Fitting an antibody to a YgiT-type zinc finger protein

How do you grip a surface that is both greasy and acidic? That is the problem posed by this site on a YgiT-type zinc finger domain protein from Euryarchaeota. Its strands offer Leu, Phe and Val side chains, while the neighboring helix carries carboxylates that are costly to take out of water without a partner.

Here is the target: MKCVICKHGELIPGVTSLLFEKNNSTVVIKSVPVHVCDNCGESYVPDETAEKIMALVESVEKQGIIIDVRNFSSEVPAVCS

And here is our starting antibody Fv: VH: QVQLVQSGAEVKKPGSSVKVSCKASGGIIRVLAISWVRQAPGQGLEWMGWINLIEGTTNYAQKFQGRVIITADESSNTAYMELNSLKSEDTAVYYCAKHRLELIVSKGKIRFIGMKIWGQGTMVTVSS VL: DIVLTQTPLSLPVSLGDQASISCRSSQSVVDSDGNTYLHWYLQKPGQSPKLLIYKVSNRNSGVPDRFSGSGSGTDFTLKISRVEAEDLGVYFCSQDLQSSPFTFGAGTKLELK

A model of the two together, with the target as the first chain:
């Protein structure tokens, strides 16, 4: 799959941290599984992962939490070898 | 993992209205974008409009502007499509469909890329 | 509106044949983000449409690699390298460029000879 930003790299599996601000809430989600461009380093959060993240951000904001920092749930592949 | 379940078949008279529901499960509708697409018997697919709940916008195909109203109710996790002033030509199967979502991290940009999850369809028959 | 023209409208095949379906758009389906918003769906008899290919050439999960998409500009192609019975149905190309109303091609019926 070709990177749409640099138009040269291939997207490969990786992880990243994301920061979202919505109203008075800041949400930091660590270890998010993404696809990373091997040329420019741009990260892309695919479909179901992005939906989970947006739902989490919405929930934090609705609870009136000002700052929330957490690891992404068990969606990250457990590749140890 | 999101599933869309639509309300049952309806038989309507010309000039009336129909409101089809589309209940989401396995996800919350507030972070989805939902299109409505219809298919007359033996015909192709026709996009009617969509609701983009992340951005809080709706857009309609020109053909349906003024007759279609697309809404959502977060408390019931359900999207709705209402079609007014029904004609026999409105006899069709009506589908709801959830768009595929992608986030570009460095730009904070959300993209909607095709209709990945479809409801089972709702047959609406308009006859005198 | 962006018009998508599919050819052929009917494609009779034998099982094991290669099939090729064309989709031409009346104008660019490339957004400012660099993506080409051209997709392919299969609708089997009595079923809802299913997404096969998104952004010209990317297979949706669970789609066999005998399906491939290609194209650029305004001309796009879906190929099936070896048609199987489960591939029969109607194929639609579609565009969902957010700056325009979304549209579908008229469909191509893939059917046995």
């Amino acid at each position: 799959m070709k990177c749409v930003i640099c138009k040269h790299g291939e997207l490969i599996p990786g992880v990243t941290s994301l920061l979202f601000e919505k109203n008075n809430s800041t949400v930091v989600i660590k270890s998010v599984p993404v696809h990373v461009c091997d040329n420019c380093g741009e990260s892309y959060v695919p479909d179901e992962t992005a939906e989970k993240i947006m739902a989490l951000v919405e929930s934090v904001e609705k609870q009136g939490i000002i700052i929330d920092v957490r690891n992404f749930s068990s969606e990250v592949p457990a590749v140890c070898s | 993992q999101v599933q869309l379940v639509q309300s049952g078949a309806e038989v309507k008279k010309p000039g009336s209205s129909v409101k089809v529901s589309c209940k989401a499960s396995g996800g919350i509708i507030r972070v989805l974008a939902i299109s409505w697409v219809r298919q007359a018997p033996g015909q192709g697919l026709e996009w009617m409009g969509w609701i983009n709940l992340i951005e809080g916008t709706t857009n309609y195909a020109q053909k349906f502007q003024g007759r279609v109203i697309i809404t959502a109710d977060e408390s019931s996790n359900t999207a709705y499509m209402e079609l007014n002033s029904l004609k026999s030509e409105d006899t069709a199967v009506y589908y709801c469909a959830k768009h595929r979502l992608e986030l570009i991290v460095s730009k904070g940009k959300i993209r909607f890329i095709g209709m990945k999850i479809w409801g089972q369809g709702t047959m609406v028959t308009v006859s005198s | 509106d962006i018009v998508l023209t599919q050819t052929p409208l009917s494609l009779p095949v034998s099982l094991g044949d290669q099939a090729s379906i064309s989709c031409r758009s009346s104008q660019s389906v490339v957004d400012s983000d660099g993506n080409t918003y051209l997709h392919w769906y299969l609708q089997k008899p009595g079923q809802s449409p299913k997404l096969l290919i998104y952004k010209v050439s990317n297979r949706n999960s669970g789609v066999p690699d005998r399906f491939s998409g290609s194209g650029s500009g305004t001309d796009f192609t879906l190929k099936i390298s070896r048609v199987e019975a489960e591939d029969l149905g109607v194929y639609f190309c579609s565009q969902d460029l957010q700056s325009s109303p979304f549209t579908f091609g008229a469909g191509t019926k893939l059917e046995l000879k």

Antibody residues carry H: or L: for the heavy or light chain, target residues have no prefix, and numbering is sequential along each chain. All structures and binding outcomes here are computed, with no experiment behind them.

At the start, the third heavy-chain loop, CDR-H3, pairs its backbone with Ser43 and Val45 and sets lysines against Asp47 and Glu51. CDR-H1 lies along the helix, and the light chain reaches Met1.

We begin with H:Leu103 to Tyr. The leucine rests on Phe20 and Val45 and shares a backbone hydrogen bond with Val45. With this replacement, the starting design is predicted to be outperformed, so we carry it forward. Tyrosine keeps those contacts, and H:Lys116 settles against Asp47. The ring probably fills this hydrophobic patch more fully.

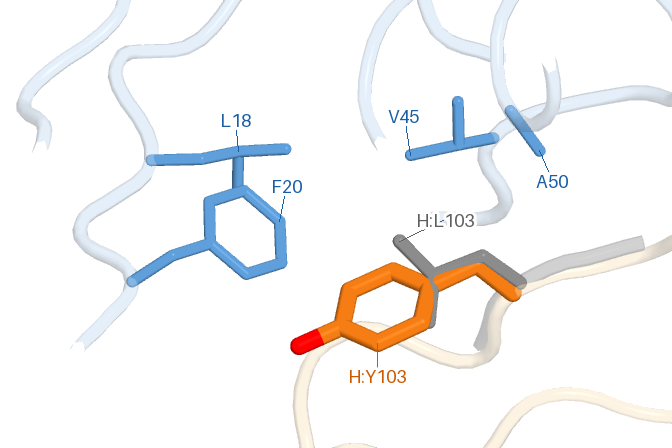
H:Leu103 to Tyr near Leu18, Phe20 and Val45, with the old side chain gray, the new one orange and target residues blue. Dashes in these pictures mark polar contacts in a single prediction; the text counts only contacts that most of the models share.

The next mutant combines H:Tyr103 to Leu, H:Ile104 to Ser and H:Ile110 to Leu. Beside the tyrosine, H:Ile104 lies against Glu42 and Tyr44, while H:Ile110 meets Met54. According to the model, binding decreases sharply. No reliable pose emerges, so lost nonpolar surface along the strand is only a guess.

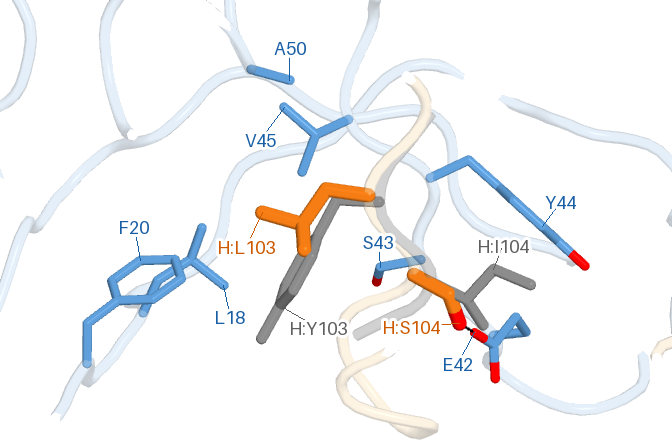
H:Tyr103 to Leu and H:Ile104 to Ser, with Phe20, Glu42, Tyr44 and Val45.

Now take H:Glu102, which leans on Tyr44, to Trp. Predicted binding deteriorates greatly. The antibody cannot be placed with confidence, perhaps because the indole is too bulky beside the paired strands.

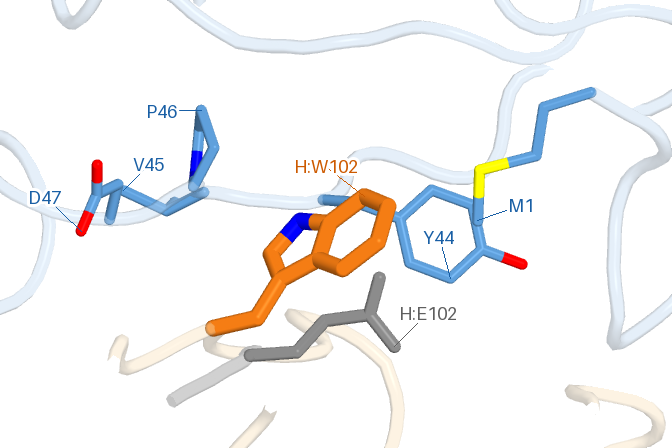
H:Glu102 to Trp, with Met1, Tyr44 and Pro46.

Consider H:Leu101 to His, H:Ile104 to Val and H:Val105 to Met together. The old residues touch Asp47 and Glu51, Glu42 and Tyr44, and Leu18 and Ser43, respectively. The best design so far is expected to remain much the better binder. With three replacements and no trustworthy pose, we cannot assign blame.

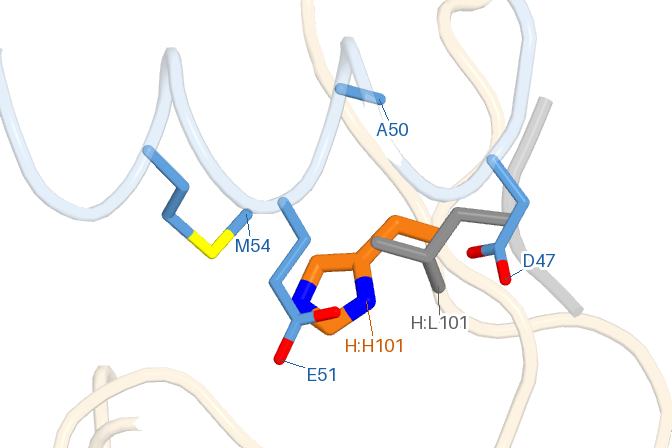
H:Leu101 to His, with Asp47, Ala50 and Glu51.

Another mutant joins H:Leu32 to Val, H:Arg100 to Gly and L:Tyr54 to Phe. The leucine contacts Glu51, the arginine contacts Asp47, and the tyrosine grazes Met1. The model shows a large decrease in binding. Valine meets Met54 instead, glycine hardly reaches Asp47, and phenylalanine has no lasting contact. Removing a positive charge near the acids may contribute.

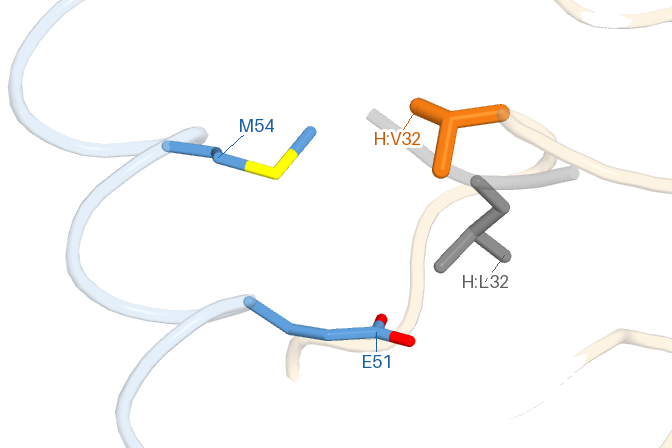
H:Leu32 to Val, with Glu51 and Met54.

What about H:Ile28 to Val, where the isoleucine only brushes Ala55? Computed binding falls steeply. Yet the valine sits against Ala55, so the contacts do not explain this result.

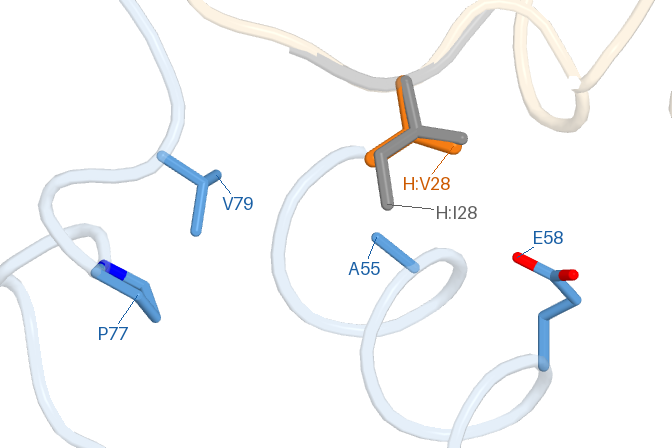
H:Ile28 to Val, with Ala55, Glu58, Pro77 and Val79.

On the light chain comes L:Asn35 to Ser, at a residue resting on Val4. The mutant is predicted to outperform the best design so far, and we keep it. Serine only skims Val4, while H:Ile54 gains contact with Met54 and H:Lys107 with Ile5. A smaller residue here may let other loops settle closer.

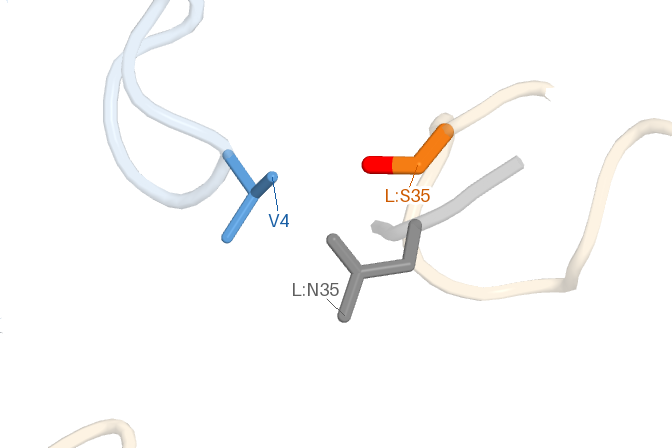
L:Asn35 to Ser beside Val4.

Next come H:Val31 to Thr, H:Ser106 to Lys and H:Ile110 to Leu. The valine covers Met54 and Ala55, the serine hydrogen-bonds to Glu42, and the isoleucine touches Met54. In the model, binding decreases. Lysine gives up one bond to Glu42 and gains one to the Gly41 backbone, threonine loses Ala55, and leucine scarcely reaches Met54. H:Tyr103 picks up Met54, but several other helix contacts disappear, so thinner packing there is a plausible cause.

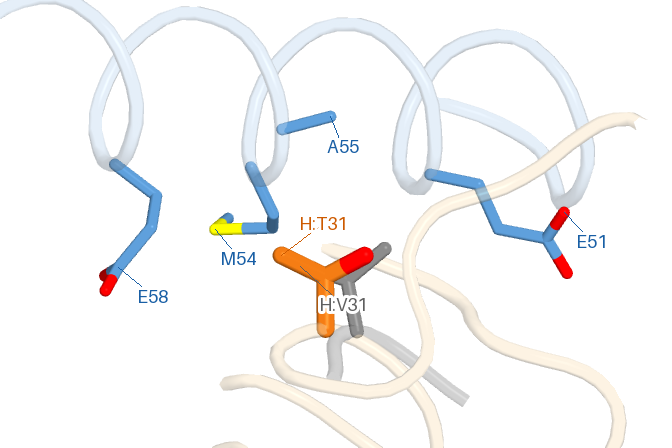
H:Val31 to Thr, with Met54, Ala55 and Glu58.

We return to the light touch on Val4 with L:Ser35 to His. Predicted binding deteriorates sharply. Histidine presses on Val4, as does L:Lys55, but the heavy-chain contacts that arrived with serine vanish. Since serine also beats asparagine, this position seems to favor a small side chain.

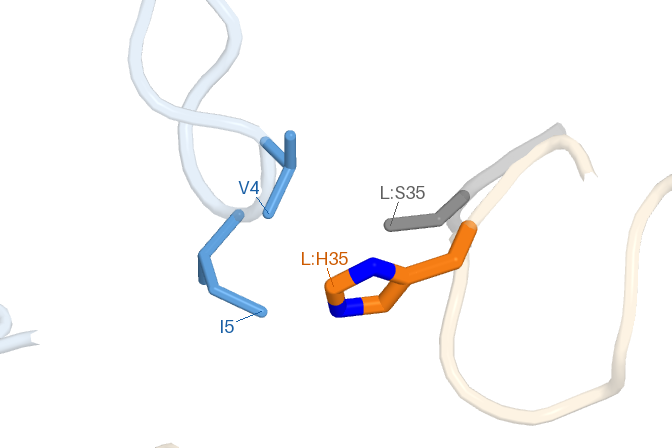
L:Ser35 to His near Val4 and Ile5, with the old binder laid onto the new pose.

Then H:Arg100 to Gln alters a residue lying against Asp47. The best design so far is expected to stay far ahead. Glutamine still touches Asp47, which suggests that arginine's positive charge matters beyond the contact itself.

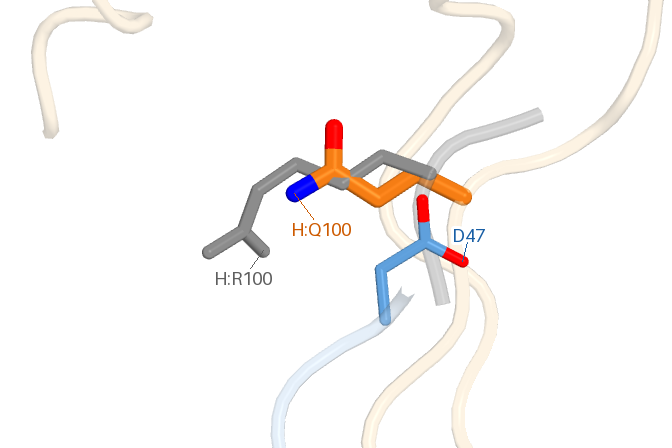
H:Arg100 to Gln beside Asp47.

H:Lys116 to Glu changes a salt-bridge partner of that same aspartate. According to the model, binding drops greatly. There is no dependable pose, but repulsion between two carboxylates is the natural inference.

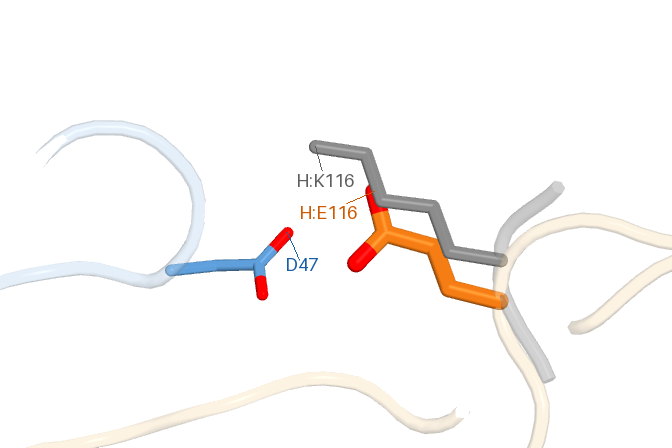
H:Lys116 to Glu beside Asp47.

Now combine H:Lys107 to Ser, L:Tyr54 to His and L:Lys55 to Ser. The first residue contacts Ile5, and the other two contact Met1. Predicted binding improves, and all three go forward. Neither serine holds a steady contact, and histidine just grazes Met1. Elsewhere, H:Ile110 leaves Met54, but H:Arg111 reaches Val4 and the L:Gly34 backbone bonds to Lys7. Less bulk may let the target's N-terminal loop seat differently, though no single replacement can take the credit.

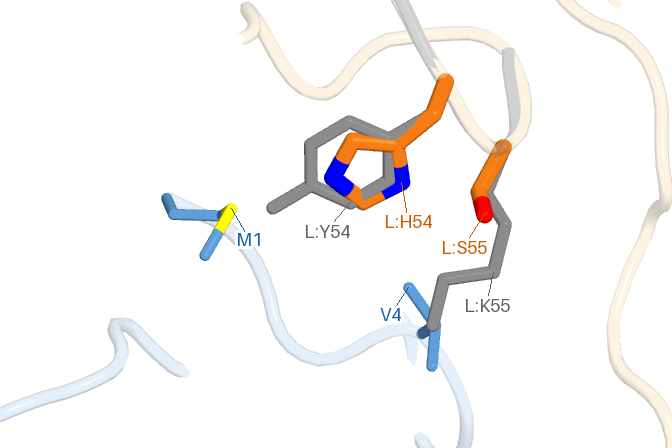
L:Tyr54 to His and L:Lys55 to Ser near Met1 and Val4, with the old binder laid onto the new pose.

The following mutant has H:Leu32 to Asn, H:Ser106 to Asp and L:Asn58 to Leu. The old leucine touches Glu51, the serine bonds to Glu42, and the asparagine touches Met1 and bonds to the Lys2 backbone. The best design so far is predicted to bind far better than this mutant. The new leucine meets Met1 and Val4 without the Lys2 bond, H:Asn32 hardly reaches Glu51, and H:Lys98 loses its bridge to Asp47. Aspartate also puts a like charge beside Glu42, and any of these could contribute.

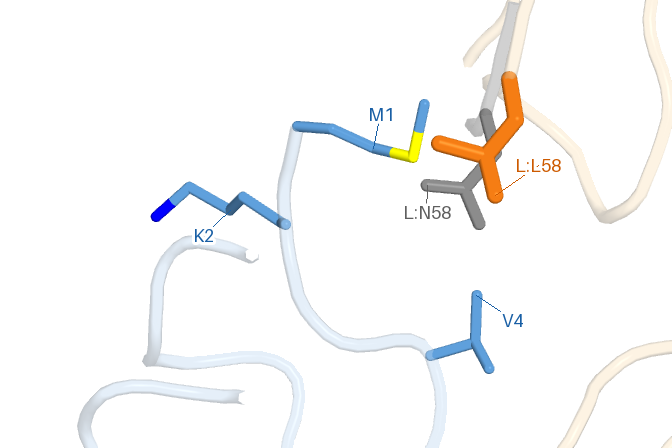
L:Asn58 to Leu, with Met1, Lys2 and Val4.

Here is H:Leu101 to His on its own. The leucine lies against Glu51, and its backbone bonds to both the backbone and side chain of Asp47. The model has binding decrease. Histidine retains Glu51 but loses the backbone-to-backbone bond, and H:Arg111 leaves Val4, so the ring may nudge the loop out of position.

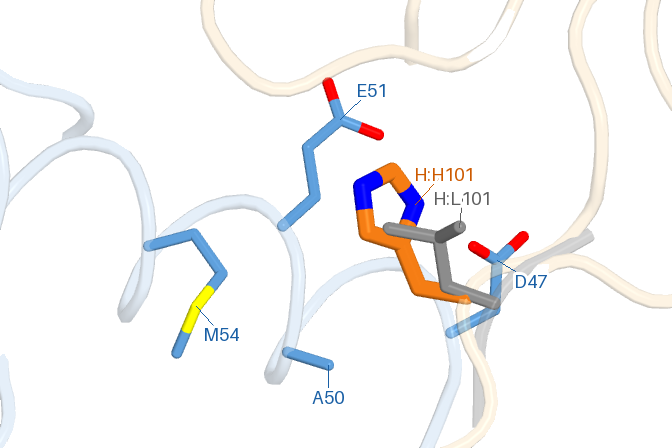
H:Leu101 to His, with Asp47, Glu51 and Met54.

Take H:Val31 to Leu, H:Leu101 to Ala and L:Ser35 to Asp. The first two residues sit on the helix, at Met54 and Ala55 and at Asp47 and Glu51, while the serine skims Val4. Computed binding deteriorates greatly. No convincing pose is found, so we have no contacts to explain the loss.

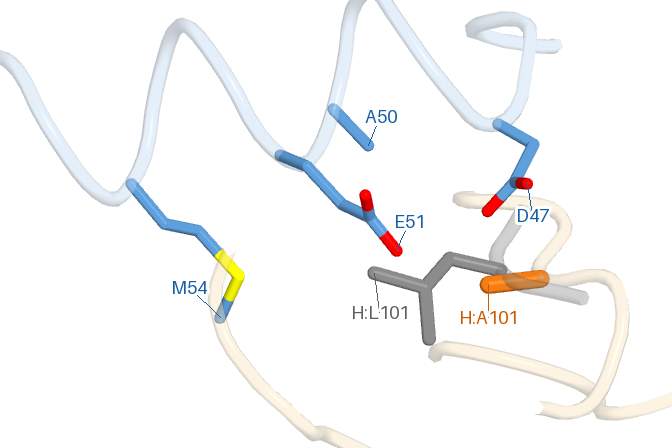
H:Leu101 to Ala, with Asp47, Ala50 and Glu51.

Within CDR-H3, we next combine H:Leu101 to Asn, H:Val105 to Arg and H:Ser106 to His. These positions engage Asp47 and Glu51, Leu18 and Ser43, and Glu42, respectively. The best design so far is expected to remain the stronger binder by a wide margin. Arginine adds hydrogen bonds to Thr16 and the Ser17 backbone, but asparagine loses Glu51 and histidine loses a bond to Glu42. The new polar contacts apparently fail to compensate.

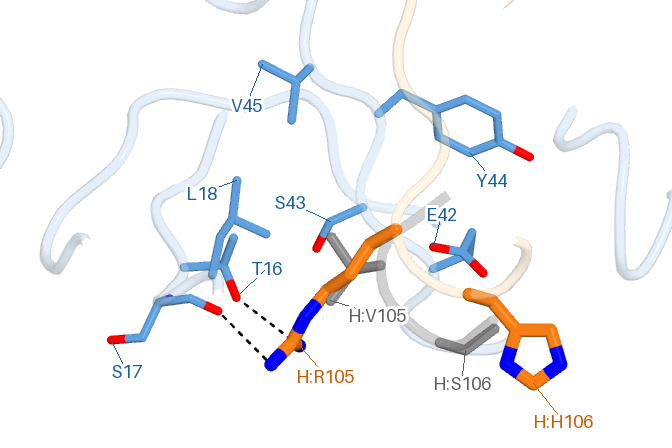
H:Val105 to Arg and H:Ser106 to His, with Thr16, Ser17, Leu18 and Glu42.

Now consider H:Arg30 to Lys, where arginine forms a salt bridge with Glu58 but sits near the positive Lys22. According to the model, binding is about the same, and the arginine stays. Lysine still touches Glu58, with neither the bridge nor the close approach to Lys22, so the two effects may cancel.

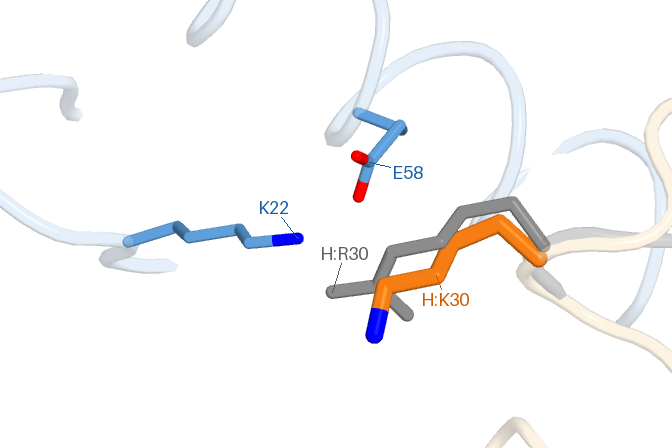
H:Arg30 to Lys, with Lys22 and Glu58.

The overall best design therefore carries H:Leu103 to Tyr, H:Lys107 to Ser, L:Asn35 to Ser, L:Tyr54 to His and L:Lys55 to Ser. It is predicted to bind far better than the start, with a confidently modelled interface.

Here is its sequence: VH: QVQLVQSGAEVKKPGSSVKVSCKASGGIIRVLAISWVRQAPGQGLEWMGWINLIEGTTNYAQKFQGRVIITADESSNTAYMELNSLKSEDTAVYYCAKHRLEYIVSSGKIRFIGMKIWGQGTMVTVSS VL: DIVLTQTPLSLPVSLGDQASISCRSSQSVVDSDGSTYLHWYLQKPGQSPKLLIHSVSNRNSGVPDRFSGSGSGTDFTLKISRVEAEDLGVYFCSQDLQSSPFTFGAGTKLELK

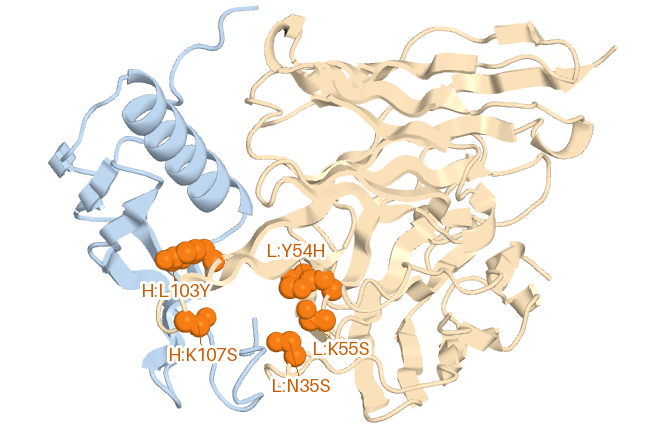
The whole final complex, with the target pale blue, the binder pale orange and side chains that differ from the start as orange spheres.

So what does this target want? The predictions favor a CDR-H3 whose backbone pairs with Ser43, Val45 and Asp47, with leucine at H:101 and an aromatic tyrosine at H:103 against Phe20 and Val45. The best design also keeps nonpolar H:Ile104 and H:Val105 and a small hydrogen-bonding H:Ser106, though these are only ever changed in combination. Around Asp47 and Glu51, the predictions favor positive charge, supplied by H:Lys98, H:Arg100 and H:Lys116. Along the helix they favor keeping the aliphatic H:Ile28, and probably H:Val31 and H:Leu32, while H:30 accepts arginine or lysine.

Near the target's N-terminus, the predictions favor less bulk: serine at L:35 and, as a group, smaller residues at H:107, L:54 and L:55. They argue against tryptophan at H:102, histidine at H:101 or L:35, and removing or reversing the positive charges that face Asp47.